# Nanobody mutations against a bacterial Roadblock/LC7 domain-containing protein

Target: MKLHPEAEAFCREKLGGLIDRCEGAYGAILSTIDGNELTAATQRELPTSRIAAMSSSLVALGETMAREARQQACKFVIVENSDGYAVTMRITPRLVLTSFAGKQANLGMLLSSSRATADVIASSVKTS

Starting nanobody, numbered sequentially like the target: QVQLVESGGGLVQAGGSLRLSCAASGSVFDFISIGWYRQAPGKERELVAAINFNGGTNYADSVKGRFTISRDNAKNTVYLQMNSLKPEDTAVYYCNFHVLAYEGNDLGVEPYWGKGTPVTVSS

Backbone model:
């Protein structure tokens, strides 16, 4: 999947808004469910292409686990690390949002800010 | 479902002014850009003015200096102030939102059109 220039500018601005609104957030990546990076906003150096591939795998595993446990849809995957958080969520059938925040961030704020950004992008996609 | 409703058109003498409005109704979404296009009888639809999500504007050469596009984010409304109108400006004016849309295996932008508002400029 390719992201056309106007679409890329729009999505990148929304990712930047997530980082600006959520204290401690330092990265947000929009990618495909197939693991391809589309665009990113970062305040630290991140291997965004590799993270996009990992995010696809995390979503696939989370969805499989939810199905096997009969818990229906996987809403998001949270990775709590020693020095921060990563949150990955499917936002449309084709798109994935992954966000990063440091240890001092509020996880609830990261989740809510990530969902708000995801909802803006998803609702901006024309549905037939 | 979002609907676009244009208003402010009508009959005006050459040299006069009109202000067109375009309001979105339905689900709230953010747009990539909003534009005004016009179509005179027997002609193709042409861009008149556009404003993008970060406030950048673009105008057709034939209207530069006479028309001004603006938006009111609180009301999700875009305006076209049309000054120094000429008979050549006679057309149906359409507002249009550009939204994200899939194009096969690509994610791009597609127009979402209003129904149009007629403007007639008499000599």
């Amino acid at each position: 999947m390719k992201l056309h220039p106007e679409a890329e500018a729009f999505c990148r601005e929304k990712l930047g808004g997530l980082i600006d609104r959520c204290e401690g957030a330092y990265g947000a990546i929009l990618s495909t469910i197939d693991g391809n990076e589309l665009t990113a906003a970062t305040q630290r150096e991140l291997p965004t292409s590799r993270i996009a591939a990992m995010s696809s795998s995390l979503v696939a595993l989370g969805e499989t686990m939810a199905r096997e446990a009969r818990q229906q849809a996987c809403k998001f995957v949270i990775v709590e690390n020693s020095d921060g958080y990563a949150v990955t969520m499917r936002i449309t059938p084709r798109l994935v949002l992954t966000s990063f925040a440091g240890k001092q961030a509020n996880l609830g704020m990261l989740l809510s800010s990530s969902r708000a950004t995801a909802d803006v992008i998803a609702s901006s996609v024309k549905t037939s | 479902q979002v609907q676009l409703v244009e208003s402010g058109g009508g009959l005006v003498q050459a040299g006069g002014s009109l202000r067109l409005s375009c309001a979105a109704s339905g689900s709230v979404f953010d747009f990539i850009s909003i534009g005004w296009y016009r179509q005179a009888p027997g002609k193709e639809r042409e861009l008149v003015a556009a404003i993008n999500f970060n406030g950048g504007t673009n105008y057709a050469d034939s209207v530069k200096g006479r028309f001004t596009i603006s938006r009111d984010n609180a009301k999700n409304t875009v305006y076209l102030q049309m000054n120094s109108l000429k008979p050549e400006d006679t057309a149906v004016y359409y507002c249009n939102f550009h939204v994200l849309a899939y194009e096969g295996n690509d994610l791009g932008v597609e127009p979402y059109w209003g129904k149009g508002t007629p403007v007639t400029v008499s000599s």

Every structure here, and every rise, fall or tie in binding, is computed rather than measured.

## G108D

Is G108D worth synthesizing for tighter binding?

Result: Probably not; predicted binding looks unchanged. In CDR3, Gly108 grazes target His4 and Ala7. Aspartate rests against His4 to no evident benefit, so the starting design remains the running best.

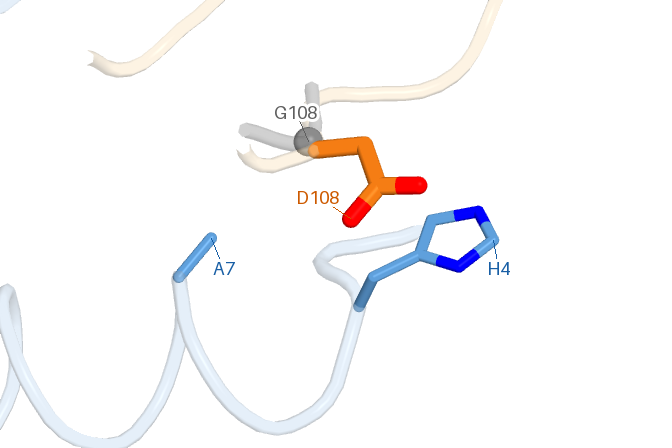
G108D beside target His4 and Ala7, with the old side chain gray, the new one orange and target residues blue. Dashes in these pictures mark polar contacts in a single prediction; only those that persist from model to model count as bonds in the text.

## Y102R

How does Y102R affect affinity?

Result: Predicted affinity drops sharply. CDR3's Tyr102 lies against target Met1, Arg94 and Val125 and hydrogen-bonds to Thr92. With arginine, no reliable complex emerges, perhaps because a positive charge replaces a ring beside the target's own arginine.

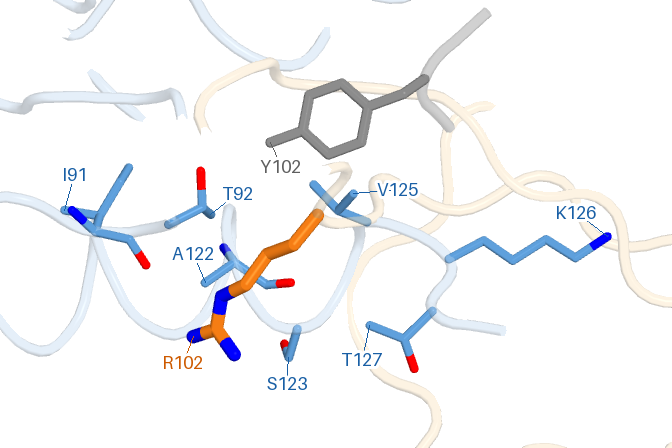
Y102R overlaid on the earlier pose, near target Thr92, Val125 and Lys126.

## N105H, D106S and L107I

Are N105H, D106S and L107I bad news for binding?

Result: Yes, predicted binding suffers. In CDR3, Asn105 only brushes the target, but Asp106 hydrogen-bonds to target Lys2 and His4, and Leu107 pairs with their backbone while touching Leu3. The variant's placement is uncertain, and no single mutation can be blamed.

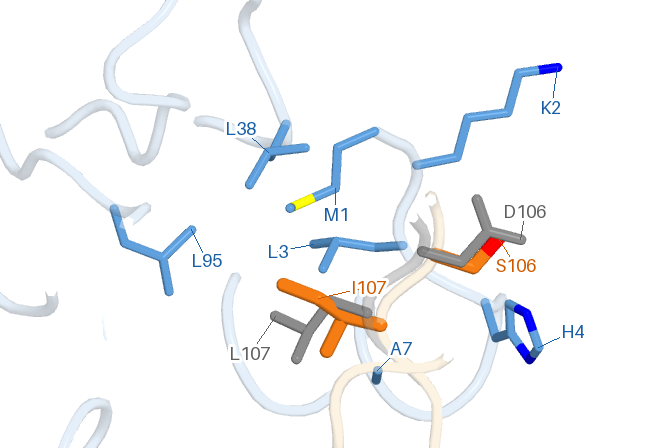
L107I and D106S along target Met1 to His4.

## L100Y

Does the nanobody bind better with L100Y?

Result: No, it is predicted to bind far worse. CDR3's Leu100 nestles among target Ala7, Phe10, Ser124 and Val125, with backbone hydrogen bonds to Ser124 and Lys126. Tyrosine gives no dependable pose and is probably too bulky and polar here.

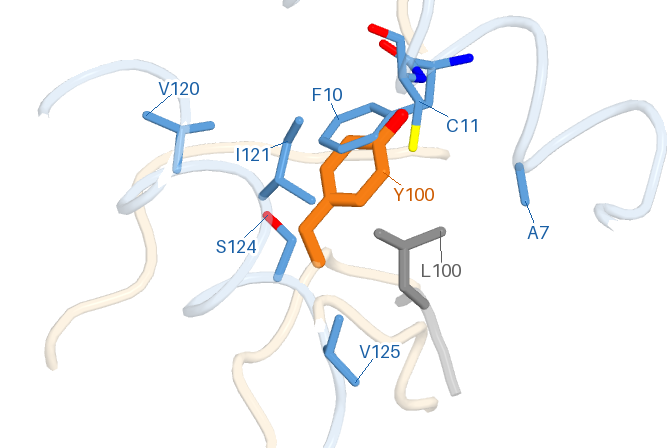
L100Y overlaid on the earlier pose, among target Ala7, Phe10 and Val125.

## D106Y

Would D106Y be worth making?

Result: Probably not; computed binding is about the same. Tyrosine trades Asp106's hydrogen bonds to target Lys2 and His4 for packing against them, while binder Asn105 gains a backbone bond to Lys2. The aspartate looks dispensable, but the running best stays.

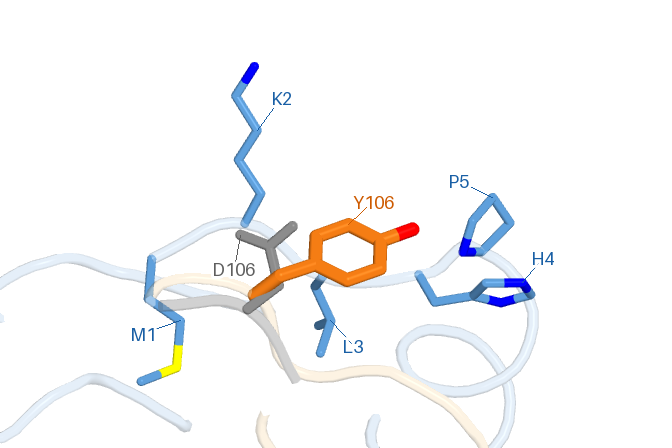
D106Y beside target Lys2 and His4.

## N54S

What does N54S do to affinity?

Result: Predicted affinity increases, making this the running best. CDR2's Asn54 has no lasting contact and serine merely skims target Glu13, so local contacts don't explain the gain.

The larger change is in CDR1. Binder Asp30 leaves target Phe10 and its salt bridge with Lys14 to hydrogen-bond with Ser123, and binder Phe29 settles against target Lys126. That rearrangement may be the benefit.

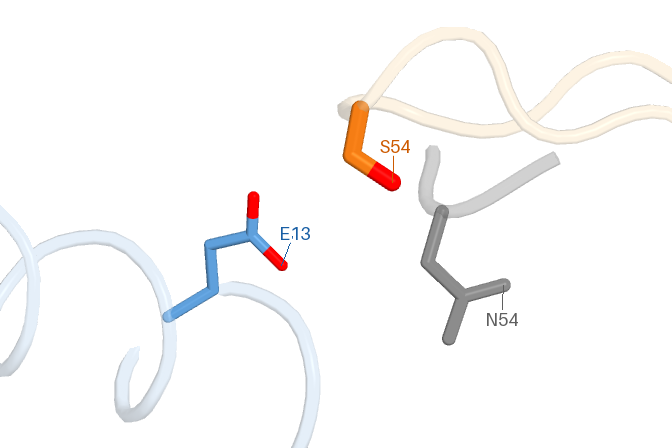
N54S near target Glu13.

## F29Y

Does F29Y spell trouble for binding?

Result: Yes, modelled binding weakens. Phe29 rests on target Lys126 and Thr127, whereas tyrosine moves to Asp119, Val120 and Ser123. Binder Asp30 loses its Ser123 bonds and returns to target Lys14. This displacement may matter more than the added hydroxyl itself.

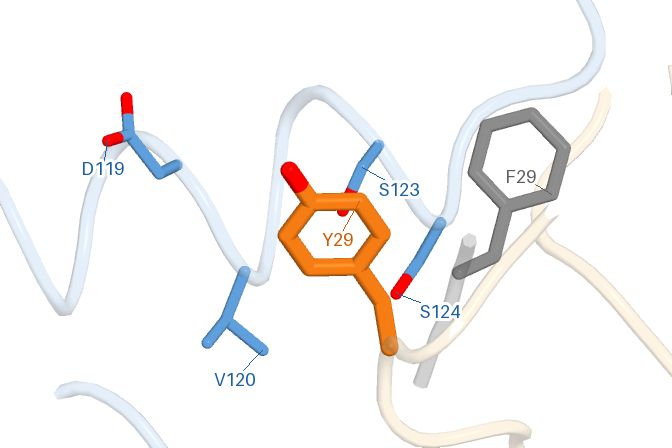
F29Y near target Asp119, Val120 and Ser123, with the old binder overlaid on the new pose.

## L100R

Is binding better with L100R?

Result: No, it is predicted to be far worse. As with tyrosine, the model finds no convincing complex. Leucine's site by target Ala7, Phe10 and Val125 is largely nonpolar, and burying a long, charged side chain there is probably costly.

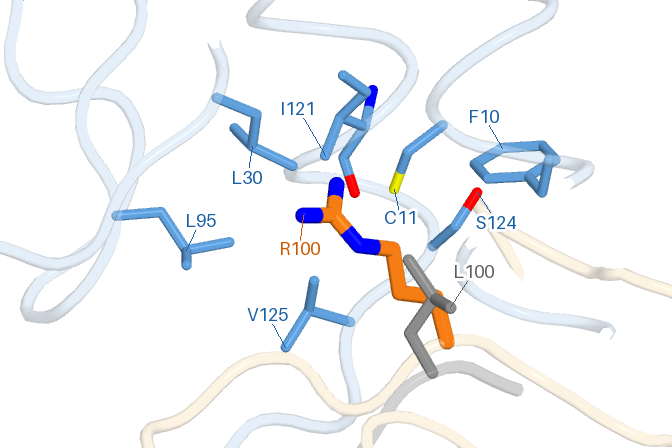
L100R overlaid on the earlier pose, among target Phe10, Ile121 and Val125.

## D106G

Does D106G merit synthesis?

Result: Likely yes; predicted binding improves, and D106G joins N54S in the running best. In the N54S design, Asp106 only grazes target Met1 and Lys2. Glycine itself just brushes target Leu38, but neighboring binder Leu107 now packs against that residue. Glycine's flexibility may let the two leucines meet.

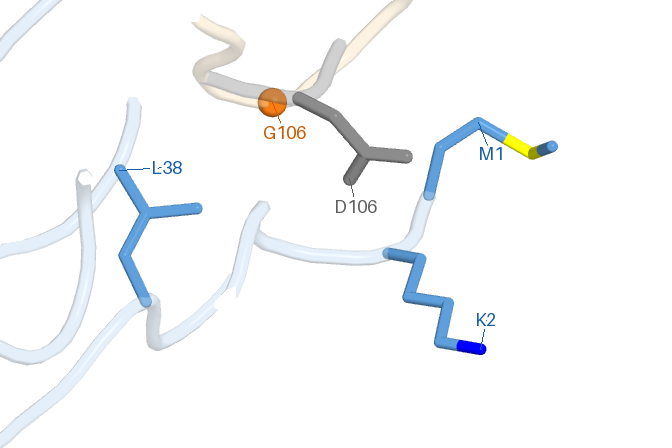
D106G near target Met1, Lys2 and Leu38.

## V109Q

How does affinity respond to V109Q?

Result: Computed affinity falls steeply. CDR3's Val109 fits against target His4, Glu6 and Ala7, at the start of a helix. Glutamine leaves the nanobody without a credible pose, suggesting that this spot suits a short, nonpolar side chain.

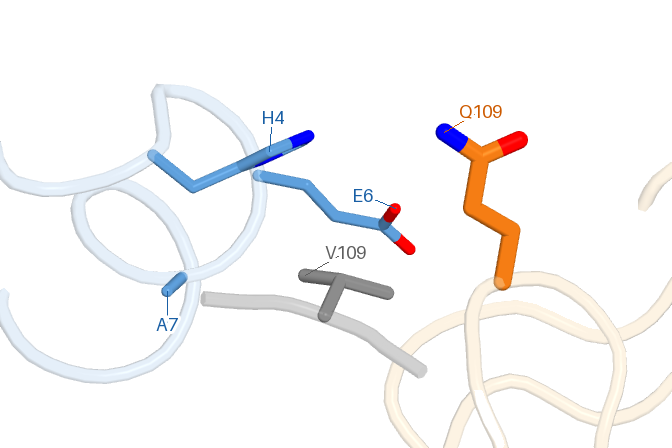
V109Q overlaid on the earlier pose, beside target His4, Glu6 and Ala7.

## Y102F, G104D and N105S

Are Y102F, G104D and N105S bad news together?

Result: Yes, predicted binding suffers badly. Before the change, Tyr102 bonds to target Thr92 and lies on Arg94, Leu95 and Val125, Gly104's backbone bonds to Arg94, and Asn105 makes only glancing contacts. Afterward, no pose is trustworthy. Losing glycine could strain the loop, but this variant cannot separate the causes.

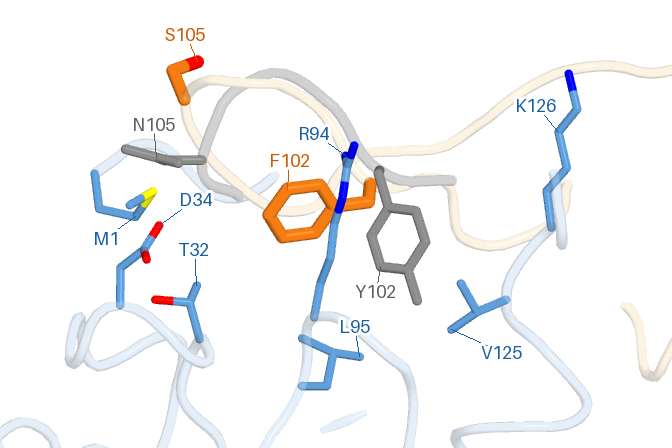
Y102F and N105S near target Met1, Arg94 and Leu95.

## F29Y with D106G in place

Does the nanobody bind better with F29Y on this background?

Result: No, predicted binding is about the same, and the running best keeps Phe29. This time tyrosine stays on target Lys126, as phenylalanine does, and adds Val125, while binder Asp30 keeps its hold on target Ser123. The mutation's effect seems to depend on its surroundings.

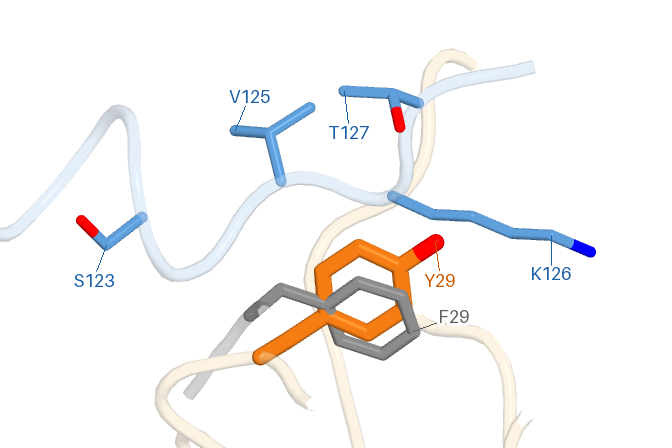
F29Y beside target Val125, Lys126 and Thr127.

## S54R, L100I and L107F

Is a variant with S54R, L100I and L107F worth making?

Result: No, it is expected to bind worse. Arg54 forms a salt bridge with target Glu13, and Phe107 extends leucine's contacts to target Met1 and Arg94. Ile100, however, keeps its backbone bonds but loses packing with target Phe10 and Ser124.

The pose also shifts, breaking the bonds from binder Asp30 to target Ser123 and from binder Ser33 to target Glu6. The new contacts apparently fail to compensate, though no mutation is isolated.

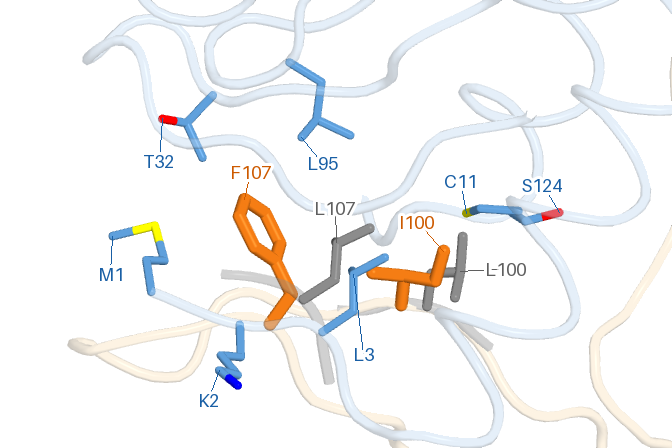
L107F and L100I near target Leu3, Leu95 and Ser124.

## Y102H

What is the effect of Y102H on affinity?

Result: Predicted affinity decreases. Histidine keeps tyrosine's contacts with target Arg94, Leu95 and Val125 but loses the hydrogen bond to Thr92. That loss may contribute, or the smaller, more polar ring may suit this partly greasy surface less well.

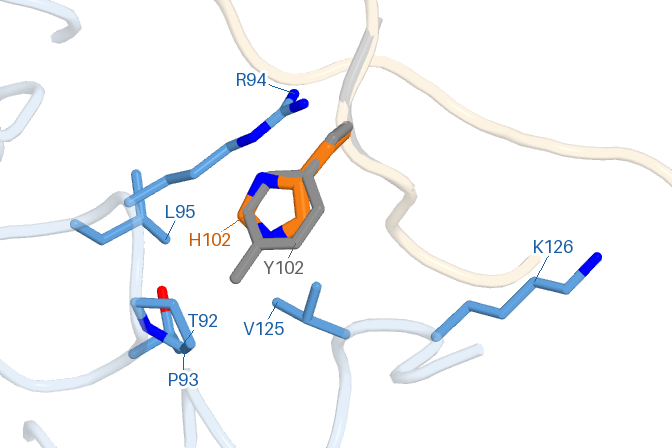
Y102H among target Thr92, Arg94, Leu95 and Val125.

## F29Y, D30N and Y102F

Do F29Y, D30N and Y102F hurt binding?

Result: No, good news: predicted binding rises, and this becomes the running best. Tyr29 keeps target Lys126, adds Val125 and hydrogen-bonds to Thr127. Asn30 retains the backbone bond to target Ser123, trading the other Ser123 bond for bonds to Ser124.

Phe102 stays on target Arg94 and Leu95 but gives up Thr92 and Val125. The Thr92 bond is therefore not essential, which points to ring character as histidine's problem. F29Y alone is neutral on this background, and the credit belongs to the combination.

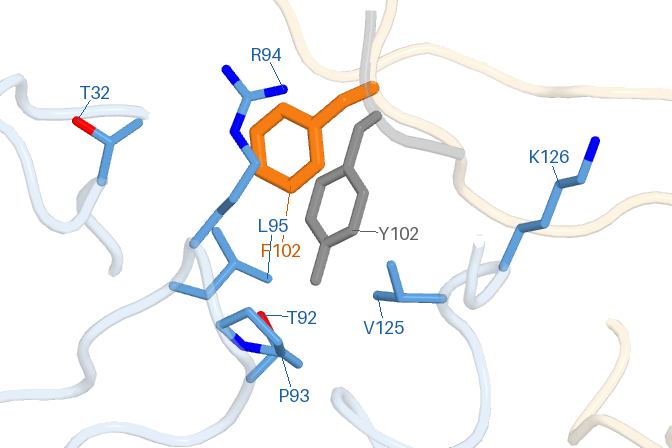
Y102F near target Thr92, Arg94 and Leu95.

## A101L

Does A101L make for better binding?

Result: No, modelled binding is worse. CDR3's Ala101 lightly touches target Lys126. Leucine packs against it, but binder Tyr29 loses a hydrogen bond to target Thr127. The extra bulk may disturb CDR1's fit, so alanine stays.

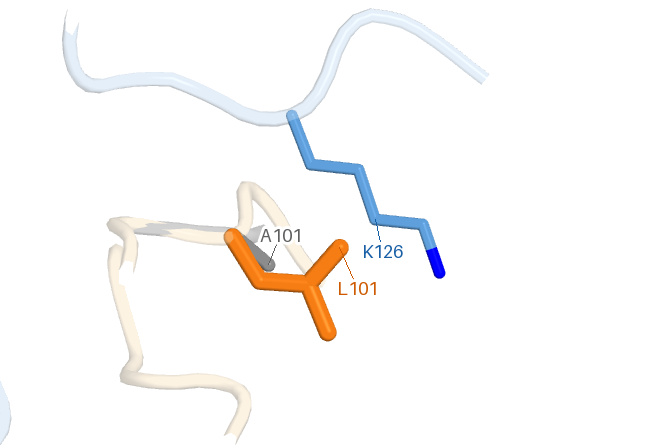
A101L beside target Lys126.

## What this target wants

The overall best carries F29Y, D30N, N54S, Y102F and D106G. It has a confidently modelled interface and is predicted to bind far better than the start.

Final nanobody: QVQLVESGGGLVQAGGSLRLSCAASGSVYNFISIGWYRQAPGKERELVAAINFSGGTNYADSVKGRFTISRDNAKNTVYLQMNSLKPEDTAVYYCNFHVLAFEGNGLGVEPYWGKGTPVTVSS

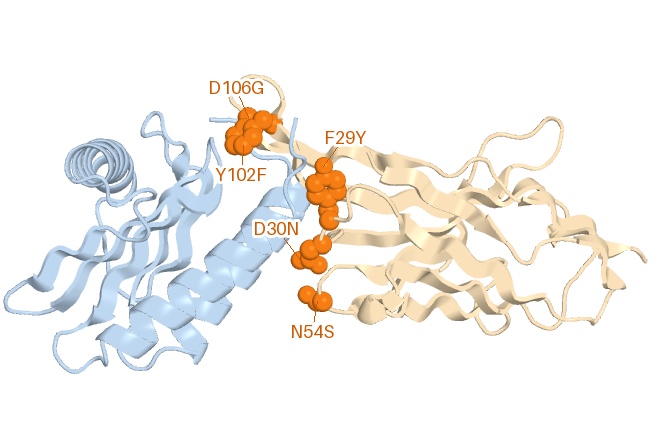
The final complex, with the target pale blue, the nanobody pale orange and side chains that differ from the start as orange spheres.

The predictions favor a CDR3 that grips both ends of the target chain. Binder Leu100 and Leu107 pair their backbones with the target's C-terminal and N-terminal stretches, respectively, while burying nonpolar side chains. Compact Val109 suits the site by target Ala7, and phenylalanine or tyrosine at 102 covers target Arg94 and Leu95. Small residues do best at 101 and 106, and Gly104 is prudent to keep.

In CDR1, the favored pairing is Tyr29 on the target's tail and Asn30 hydrogen-bonding to target Ser123 and Ser124. Binder Ile32 and Phe53, never varied, cover target Phe10, and serine is favored at nearby position 54.

The predictions argue against tyrosine or arginine at binder position 100, arginine or histidine at 102, glutamine at 109 and leucine at 101. They also counsel caution about new contacts that come at the cost of CDR1's hold on the target's C-terminal end.